# Shaping a nanobody against a trigger factor C-terminal domain-containing protein

The target is a bacterial trigger factor C-terminal domain-containing protein: MLQQVTVKTDDRKTLKPLLKSAIENEMKMVRLGLEHTRARLEDFEKKYQLSSEEFEHRLQSSESAETVDFSEWRMEIGMLKLLERQYKALEDAELD

The starting nanobody, numbered sequentially along its chain, is: QVQLVESGGGLVQAGGSLRLSCAASERLSSFSGMGWFRQAPGKEREFVAAILWSGGLTDYADSVKGRFTISRDNNKNTISLQMNSLKPEDTAVYYCAARDLYRGSSGYEILVHWGQGTQVTVSS

A model of the two together, with the target as the first chain:
């Protein structure tokens, strides 16, 4: 269900197109971030011959020795999830 | 050289609260995101919470959701972690992390800066 966010202005005719442009520009930046995050996850998966999904499950089991790579891999998984949420919110936005 | 300095750790009884801070030597806008990780003795370093720079979207590990809140103060170049309803299982060294997207002349690279950590001990 769509939720509503209200922006009050004394010049809707000027503001609305600027907001639309700002959303489109932010989507471009988030898409670039998604590309970089996905590429890094592929690099980790290749290096350790393990999918990120299986790696994430292994961390919750708490049996792997700590390394800098594993902490950063976990961070990239988190970044992907956040960026995907951000992109969807921008993509689904309806300006009226 | 990015410097991250954590503070606010200590000893607290179960059910209590602590607030951790992480001061960055650069503007927070230099990082795509920041977060907190923790490591208990004999365990791997695990994710706790993160906050994106753009839009401030946050995420939390399931084990701390509803109890911990990450926030930032751009004027002070700090992020914070408010930890409520603490449990003995929260005992760990807590690390601040900042994710920097480096753009050199020939490509992109991601660099994560880590603090030295602050000890949190929750007694039962």
């Amino acid at each position: 269900m769509l939720q509503q966010v209200t922006v009050k202005t004394d010049d809707r005719k000027t503001l609305k197109p600027l907001l639309k442009s700002a959303i489109e520009n932010e989507m471009k930046m988030v898409r670039l971030g998604l590309e970089h995050t996905r590429a890094r996850l592929e690099d980790f998966e290749k290096k350790y011959q393990l999918s990120s999904e299986e790696f994430e499950h292994r961390l919750q089991s708490s049996e792997s020795a700590e390394t800098v790579d594993f902490s950063e891999w976990r961070m990239e998984i988190g970044m992907l999830k956040l960026l995907e949420r951000q992109y969807k919110a921008l993509e689904d936005a309806e300006l009226d | 050289q990015v410097q991250l300095v954590e503070s606010g750790g200590g000893l607290v009884q179960a059910g209590g609260s602590l607030r951790l801070s992480c001061a960055a030597s650069e503007r927070l806008s230099s990082f795509s995101g920041m977060g907190w990780f923790r490591q208990a003795p004999g365990k791997e370093r695990e994710f706790v919470a993160a906050i994106l720079w753009s839009g401030g979207l946050t995420d939390y590990a399931d084990s701390v959701k509803g109890r911990f809140t990450i926030s930032r103060d751009n004027n002070k170049n700090t992020i914070s972690l408010q930890m409520n309803s603490l449990k003995p299982e929260d005992t760990a060294v807590y690390y601040c992390a900042a994710r920097d997207l480096y753009r050199g002349s020939s490509g992109y690279e991601i660099l994560v800066h880590w603090g030295q950590g602050t000890q949190v001990t929750v007694s039962s």

All structures and binding outcomes here come from computed models of the complex and their scores, not from measurements.

## The CDR2 and CDR3 loops

Problem: In round 1, what do Leu52Phe in the binder's CDR2 and Leu101Ser in its CDR3 do together?

Solution: The pair is predicted to be deleterious, so the starting nanobody remains the working design. Binder Leu52 originally lies against target Met79, Leu82 and Leu83, and Leu101 against target His36. The variant cannot be placed reliably, so its contacts cannot show which mutation is responsible.

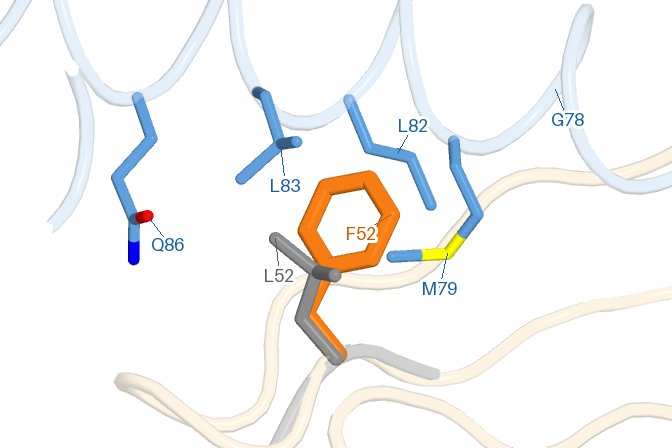
Leu52Phe is overlaid on the earlier pose near target Met79, Leu82 and Leu83, with the old side chain gray, the new one orange and target residues blue. These views use one predicted model apiece and draw its polar contacts as dashes; some don't hold up in repeat predictions, and the text doesn't count them.

Problem: How does Val112Phe, in CDR3, fare in round 2?

Solution: It is predicted to be beneficial and enters the working design. Valine contacts target Glu72 and Met75, while phenylalanine also reaches Glu76, probably covering more of this helix. Binder Phe37 and Ala50 gain contacts with target Ser71 and Met75 respectively, although binder Thr58 loses a backbone hydrogen bond to target Arg85.

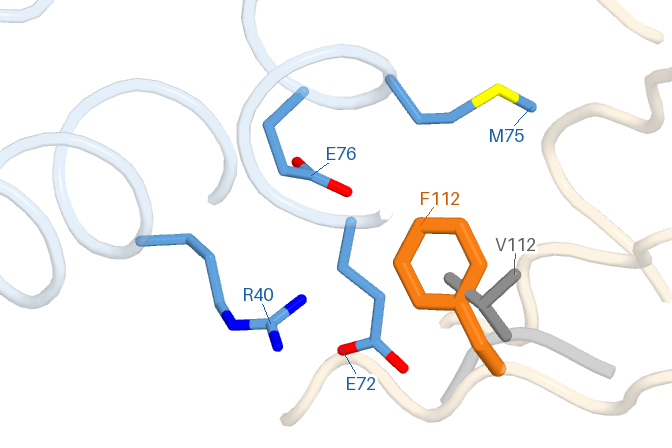
Val112Phe is shown beside target Glu72, Met75 and Glu76.

Problem: Round 3 combines Leu52Asn and Asp59Ala in CDR2. What follows?

Solution: The variant is predicted to bind far more weakly and is dropped. In the working design, Leu52 meets target Leu82 and Leu83, while Asp59 touches target Leu82 and forms a salt bridge with Arg74. Removing both a hydrophobic side chain and a charge could be costly, but the variant's placement is too uncertain to confirm this.

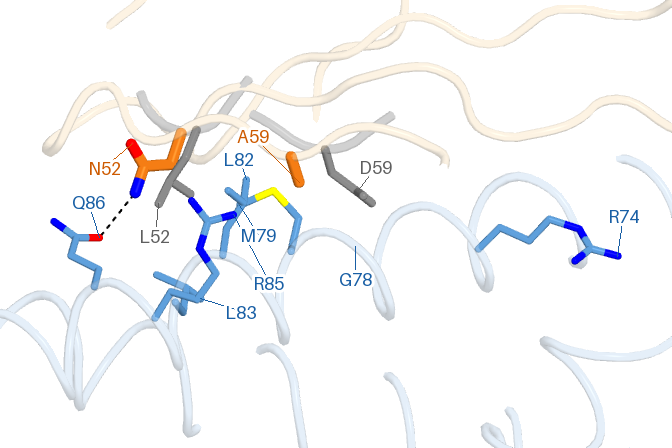
Leu52Asn and Asp59Ala appear with target Arg74, Leu82 and Leu83.

Problem: What does Phe112Tyr, which adds a hydroxyl in CDR3, do in round 4?

Solution: It is predicted to be neutral, and phenylalanine stays. Tyrosine keeps the contacts with target Glu72, Met75 and Glu76 and adds a hydrogen bond to Glu76. Binder Arg99 loses its packing against that same glutamate, which may offset the gain.

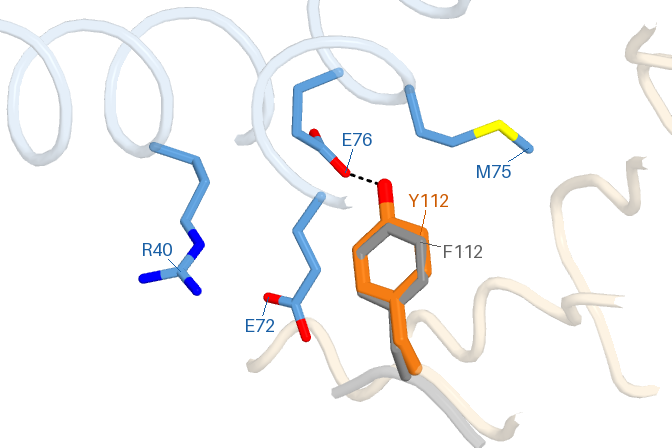
Phe112Tyr is drawn with target Arg40, Glu72, Met75 and Glu76.

Problem: How does CDR2 respond to Gly55Gln with Thr58Glu in round 5?

Solution: The pair is level with the working design by the score and is not kept. Gln55 rests against target Gln86, which glycine only grazes, and position 58 stays marginal. Small contacts appear elsewhere, but binder Ser54 loses its hydrogen bonds to target Glu26 and Gln86, so gains and losses may cancel.

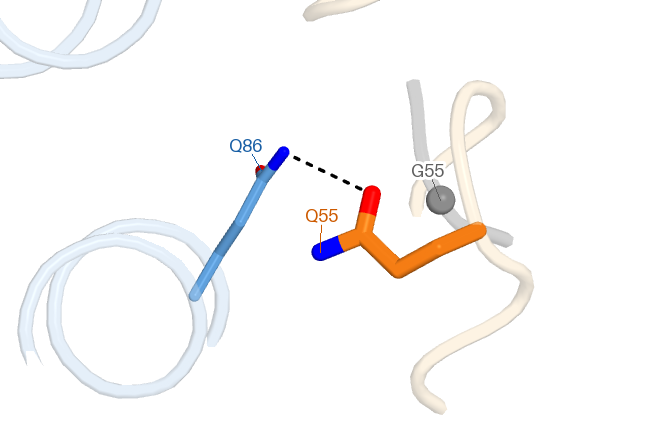
Gly55Gln is shown next to target Gln86.

Problem: In round 6, what comes of Tyr108Asn and Ile110Pro in CDR3?

Solution: Together they are predicted to be damaging and are discarded. Asn108 gives up tyrosine's contact with target His36 and only brushes Asp43. Pro110 retains target Arg40 but loses isoleucine's contact with Glu76, and binder Leu101 also leaves target His36. This patch seems to favor larger side chains, though neither mutation is tested alone.

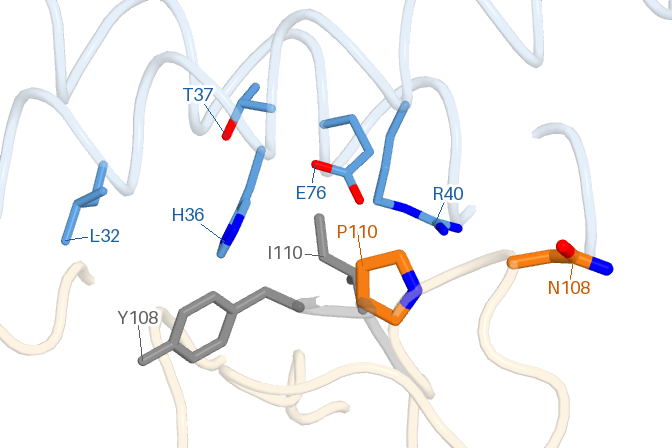
Tyr108Asn and Ile110Pro appear near target His36, Arg40 and Glu76.

Problem: What does Leu52Asn do by itself in round 7?

Solution: It is inferior by the score, so leucine stays. Asparagine still touches target Leu82 and forms a hydrogen bond to Gln86, but loses Leu83. Binder Ser54 and Thr58 also gain hydrogen bonds, yet these apparently cannot replace leucine's fit against a nonpolar patch. The larger loss in round 3 suggests that Asp59Ala adds harm there.

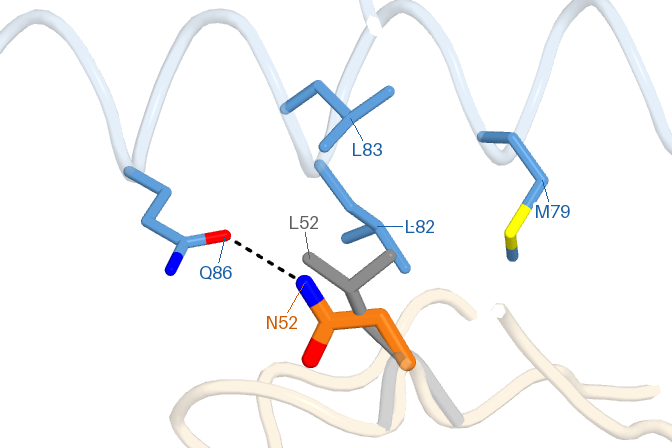
Leu52Asn is shown with target Met79, Leu82, Leu83 and Gln86.

Problem: Round 8 pairs Thr58Trp with Asp59Thr in CDR2. How does the design fare?

Solution: Weaker binding is predicted, and the pair is set aside. Trp58 makes a backbone hydrogen bond to target Arg85, which Thr58 only skims. Thr59 keeps target Leu82 but lacks the salt bridge to Arg74, and binder Leu57 loses target Leu82. The missing charge is a plausible cause, consistent with round 3, but is not isolated.

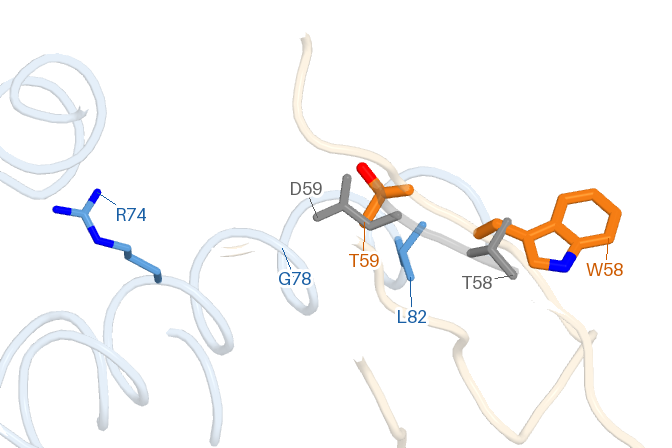
Thr58Trp and Asp59Thr are drawn with target Arg74, Gly78 and Leu82.

## The base of CDR3 and the tip of CDR2

Problem: What is the effect of Ala97Val, at the base of CDR3, in round 9?

Solution: The mutation is predicted to be advantageous and joins Phe112 in the working design. Alanine has no consistent target contact, whereas valine reaches target Met75, its extra methyl groups probably filling space beside that nonpolar side chain. Binder Phe31 also gains contacts with target Met29 and Gly33, and binder Leu52 with target Gln86.

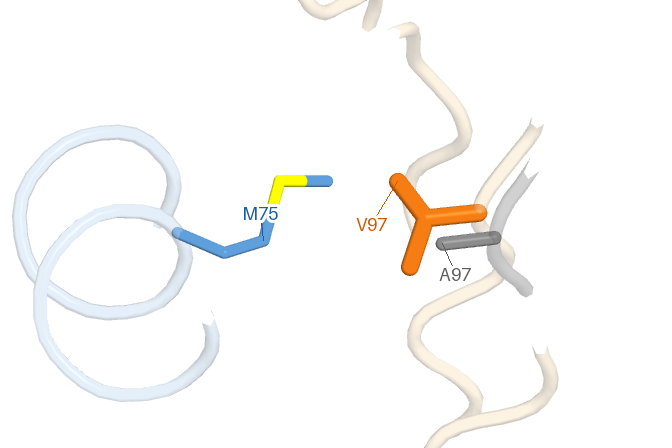
Ala97Val is shown beside target Met75.

Problem: In round 10, how does Leu57Phe in CDR2 compare?

Solution: A neutral effect is predicted, and leucine remains. Both side chains lie against target Leu82, Arg85 and Gln86, so the ring finds no new partner. Binder Ser54 trades its backbone hydrogen bond to target Gln86 for a side-chain one.

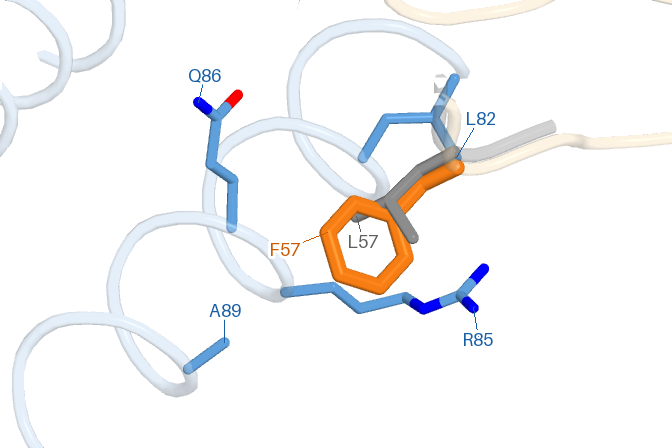
Leu57Phe appears with target Leu82, Arg85, Gln86 and Ala89.

Problem: What does Gly55Ala, in the CDR2 turn, do in round 11?

Solution: It is predicted to be tolerated without benefit and is not carried forward. Alanine makes fuller contact with target Gln86 than glycine does. Binder Ser54 switches its hydrogen bond as in round 10, and binder Phe31 loses target Gly33.

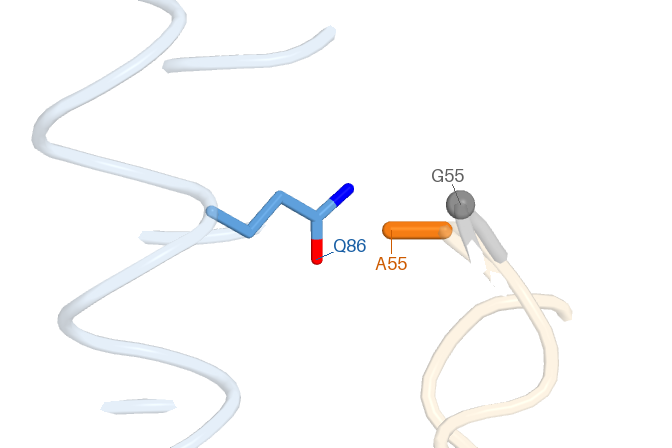
Gly55Ala is drawn next to target Gln86.

Problem: Round 12 brings Gly55Ile and Leu57Asn together in CDR2. What is the result?

Solution: The pair is predicted to be neutral, leaving the working design unchanged. Ile55 settles against target Gln86, while Asn57 keeps only a trace of leucine's contacts with target Leu82, Arg85 and Gln86. The mutations may offset each other, or both positions may simply matter little.

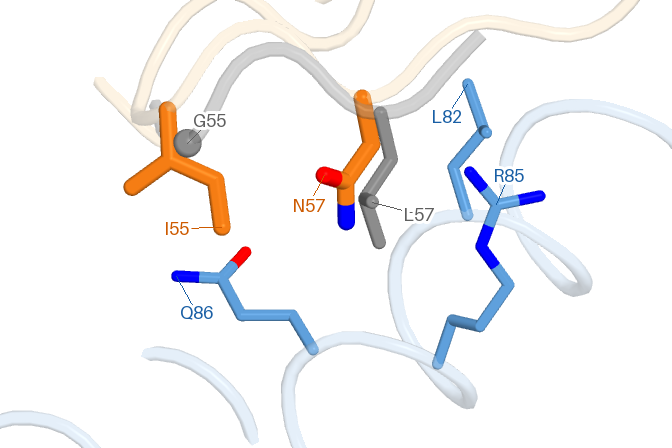
Gly55Ile and Leu57Asn are shown with target Leu82, Arg85 and Gln86.

Problem: How does Leu57Tyr, in the same loop, fare in round 13?

Solution: The variant is predicted to bind about as tightly as the working design, which keeps leucine. Tyrosine covers the same target residues, Leu82, Arg85 and Gln86, and its hydroxyl adds no hydrogen bond to the target. As with phenylalanine, extra bulk seems to offer nothing here.

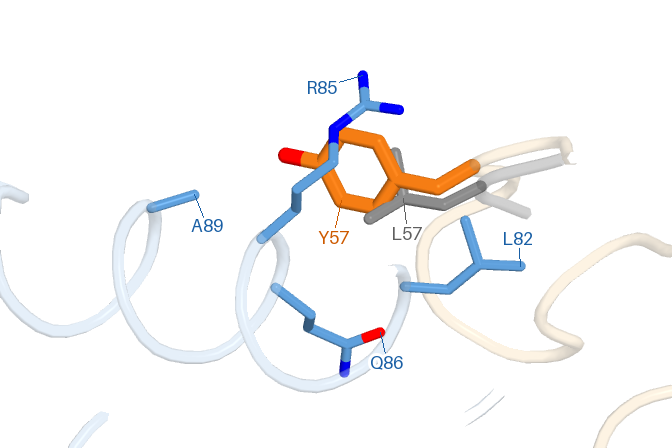
Leu57Tyr appears beside target Leu82, Arg85, Gln86 and Ala89.

Problem: With Val97 now in the binder, what does Phe112Tyr do in round 14?

Solution: It is again predicted to be neutral and is not adopted. Tyrosine preserves the ring's contacts and forms hydrogen bonds to target Glu76 and the backbone of Glu72, while binder Arg99 again loses packing against target Glu76. The ring, rather than the hydroxyl, appears to be what counts.

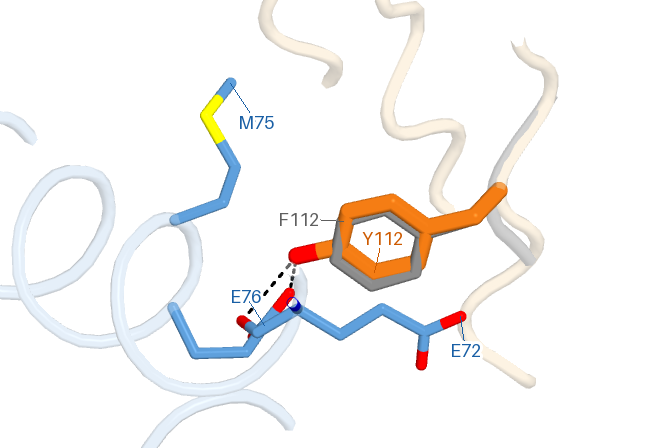
Phe112Tyr is shown with target Glu72, Met75 and Glu76.

## CDR1 and the neighboring CDR2 turn

Problem: In round 15, what do Phe31Asn and Gly35His do in CDR1?

Solution: The variant is predicted to bind more tightly and becomes the working design. Asn31 exchanges phenylalanine's contacts with target Met29, Leu32 and Gly33 for a hydrogen bond to the Met29 backbone. His35 fits against target Met75 and Met79, where glycine hardly reaches Met75. Binder Leu52 gains target Met79, while binder Ala50 and Arg99 lose target Met75. Filling space beside the methionines may help, but the credit belongs to the pair.

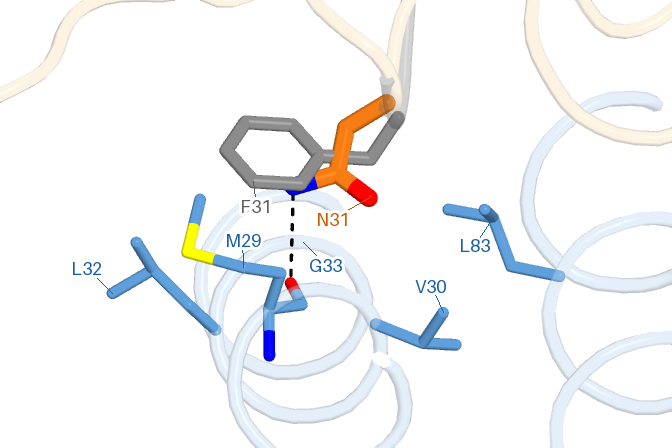
Phe31Asn is drawn with target Met29, Val30, Leu32 and Gly33.

Problem: What does Gly55Ile do alone in CDR2 in round 16?

Solution: It is predicted to be tolerated with no gain, so glycine stays. Isoleucine turns a glancing contact with target Gln86 into a firmer one. However, binder Ser54 loses its backbone hydrogen bond to that residue, and binder Glu44 and Leu52 lose target Ser64 and Met79 respectively, perhaps evening the balance.

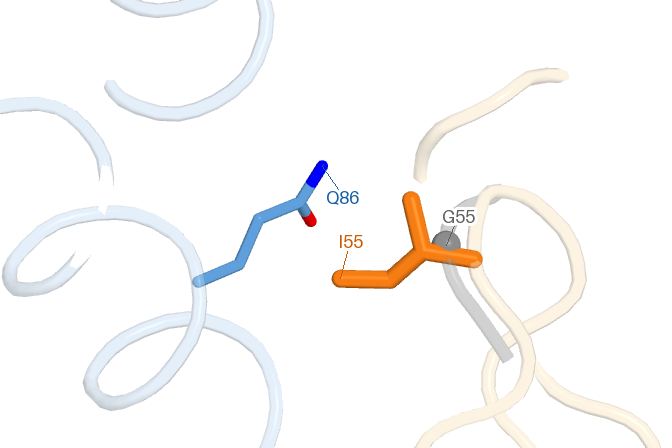
Gly55Ile appears next to target Gln86.

Problem: How does His35Met, in CDR1, compare in round 17?

Solution: It is predicted to be deleterious, and histidine is retained. Both side chains contact target Met75 and Met79, while binder Phe37 shifts from target Ser71 to Arg74. These contacts do not explain the loss.

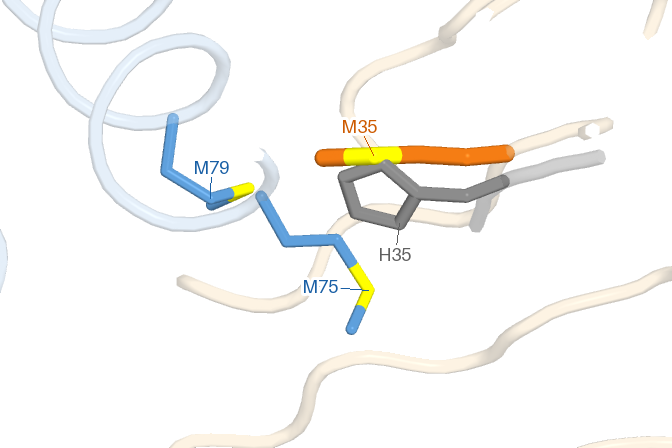
His35Met is shown with target Met75 and Met79.

## The whole interface

The best design overall carries Phe31Asn, Gly35His, Ala97Val and Val112Phe: QVQLVESGGGLVQAGGSLRLSCAASERLSSNSGMHWFRQAPGKEREFVAAILWSGGLTDYADSVKGRFTISRDNNKNTISLQMNSLKPEDTAVYYCVARDLYRGSSGYEILFHWGQGTQVTVSS

It is far superior to the starting nanobody by the score, and its interface is predicted with moderate confidence.

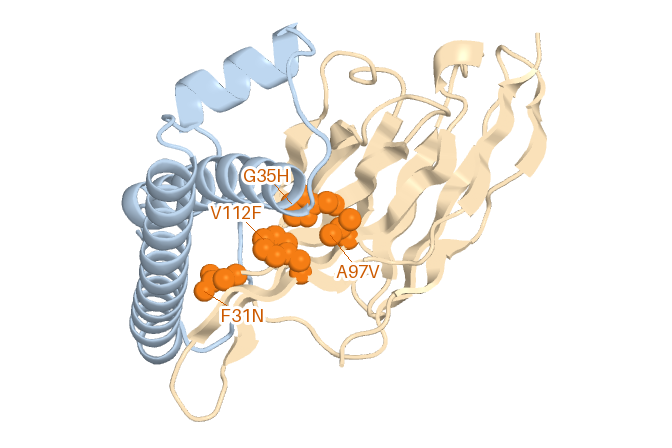
The final complex shows the target in pale blue and the binder in pale orange, with side chains that differ from the start as orange spheres.

The predictions favor a binder that surrounds target Met75. Valine at binder position 97 and an aromatic ring at 112 each help, alongside contacts from framework Phe37 and Trp114. Binder His35, introduced with Asn31, spans target Met75 and Met79 and is preferred to methionine.

Further along that helix, the models favor leucine at binder position 52 against target Leu82 and Leu83. Binder Asp59 seems worth keeping, although it is only changed in pairs and its salt bridge is absent from the final model. In CDR3, Arg99, never mutated, forms a salt bridge with target Glu76 and a hydrogen bond to Thr37. The binder's bulky Leu101, Tyr108 and Ile110 cover the patch around target His36 and Arg40.

The predictions argue against asparagine at binder position 52 and against the paired mutations that shrink those bulky CDR3 residues or remove the charge at 59. Binder positions 55 and 57 accept varied side chains without gain, and extra hydrogen bonds alone do not reliably improve predicted binding.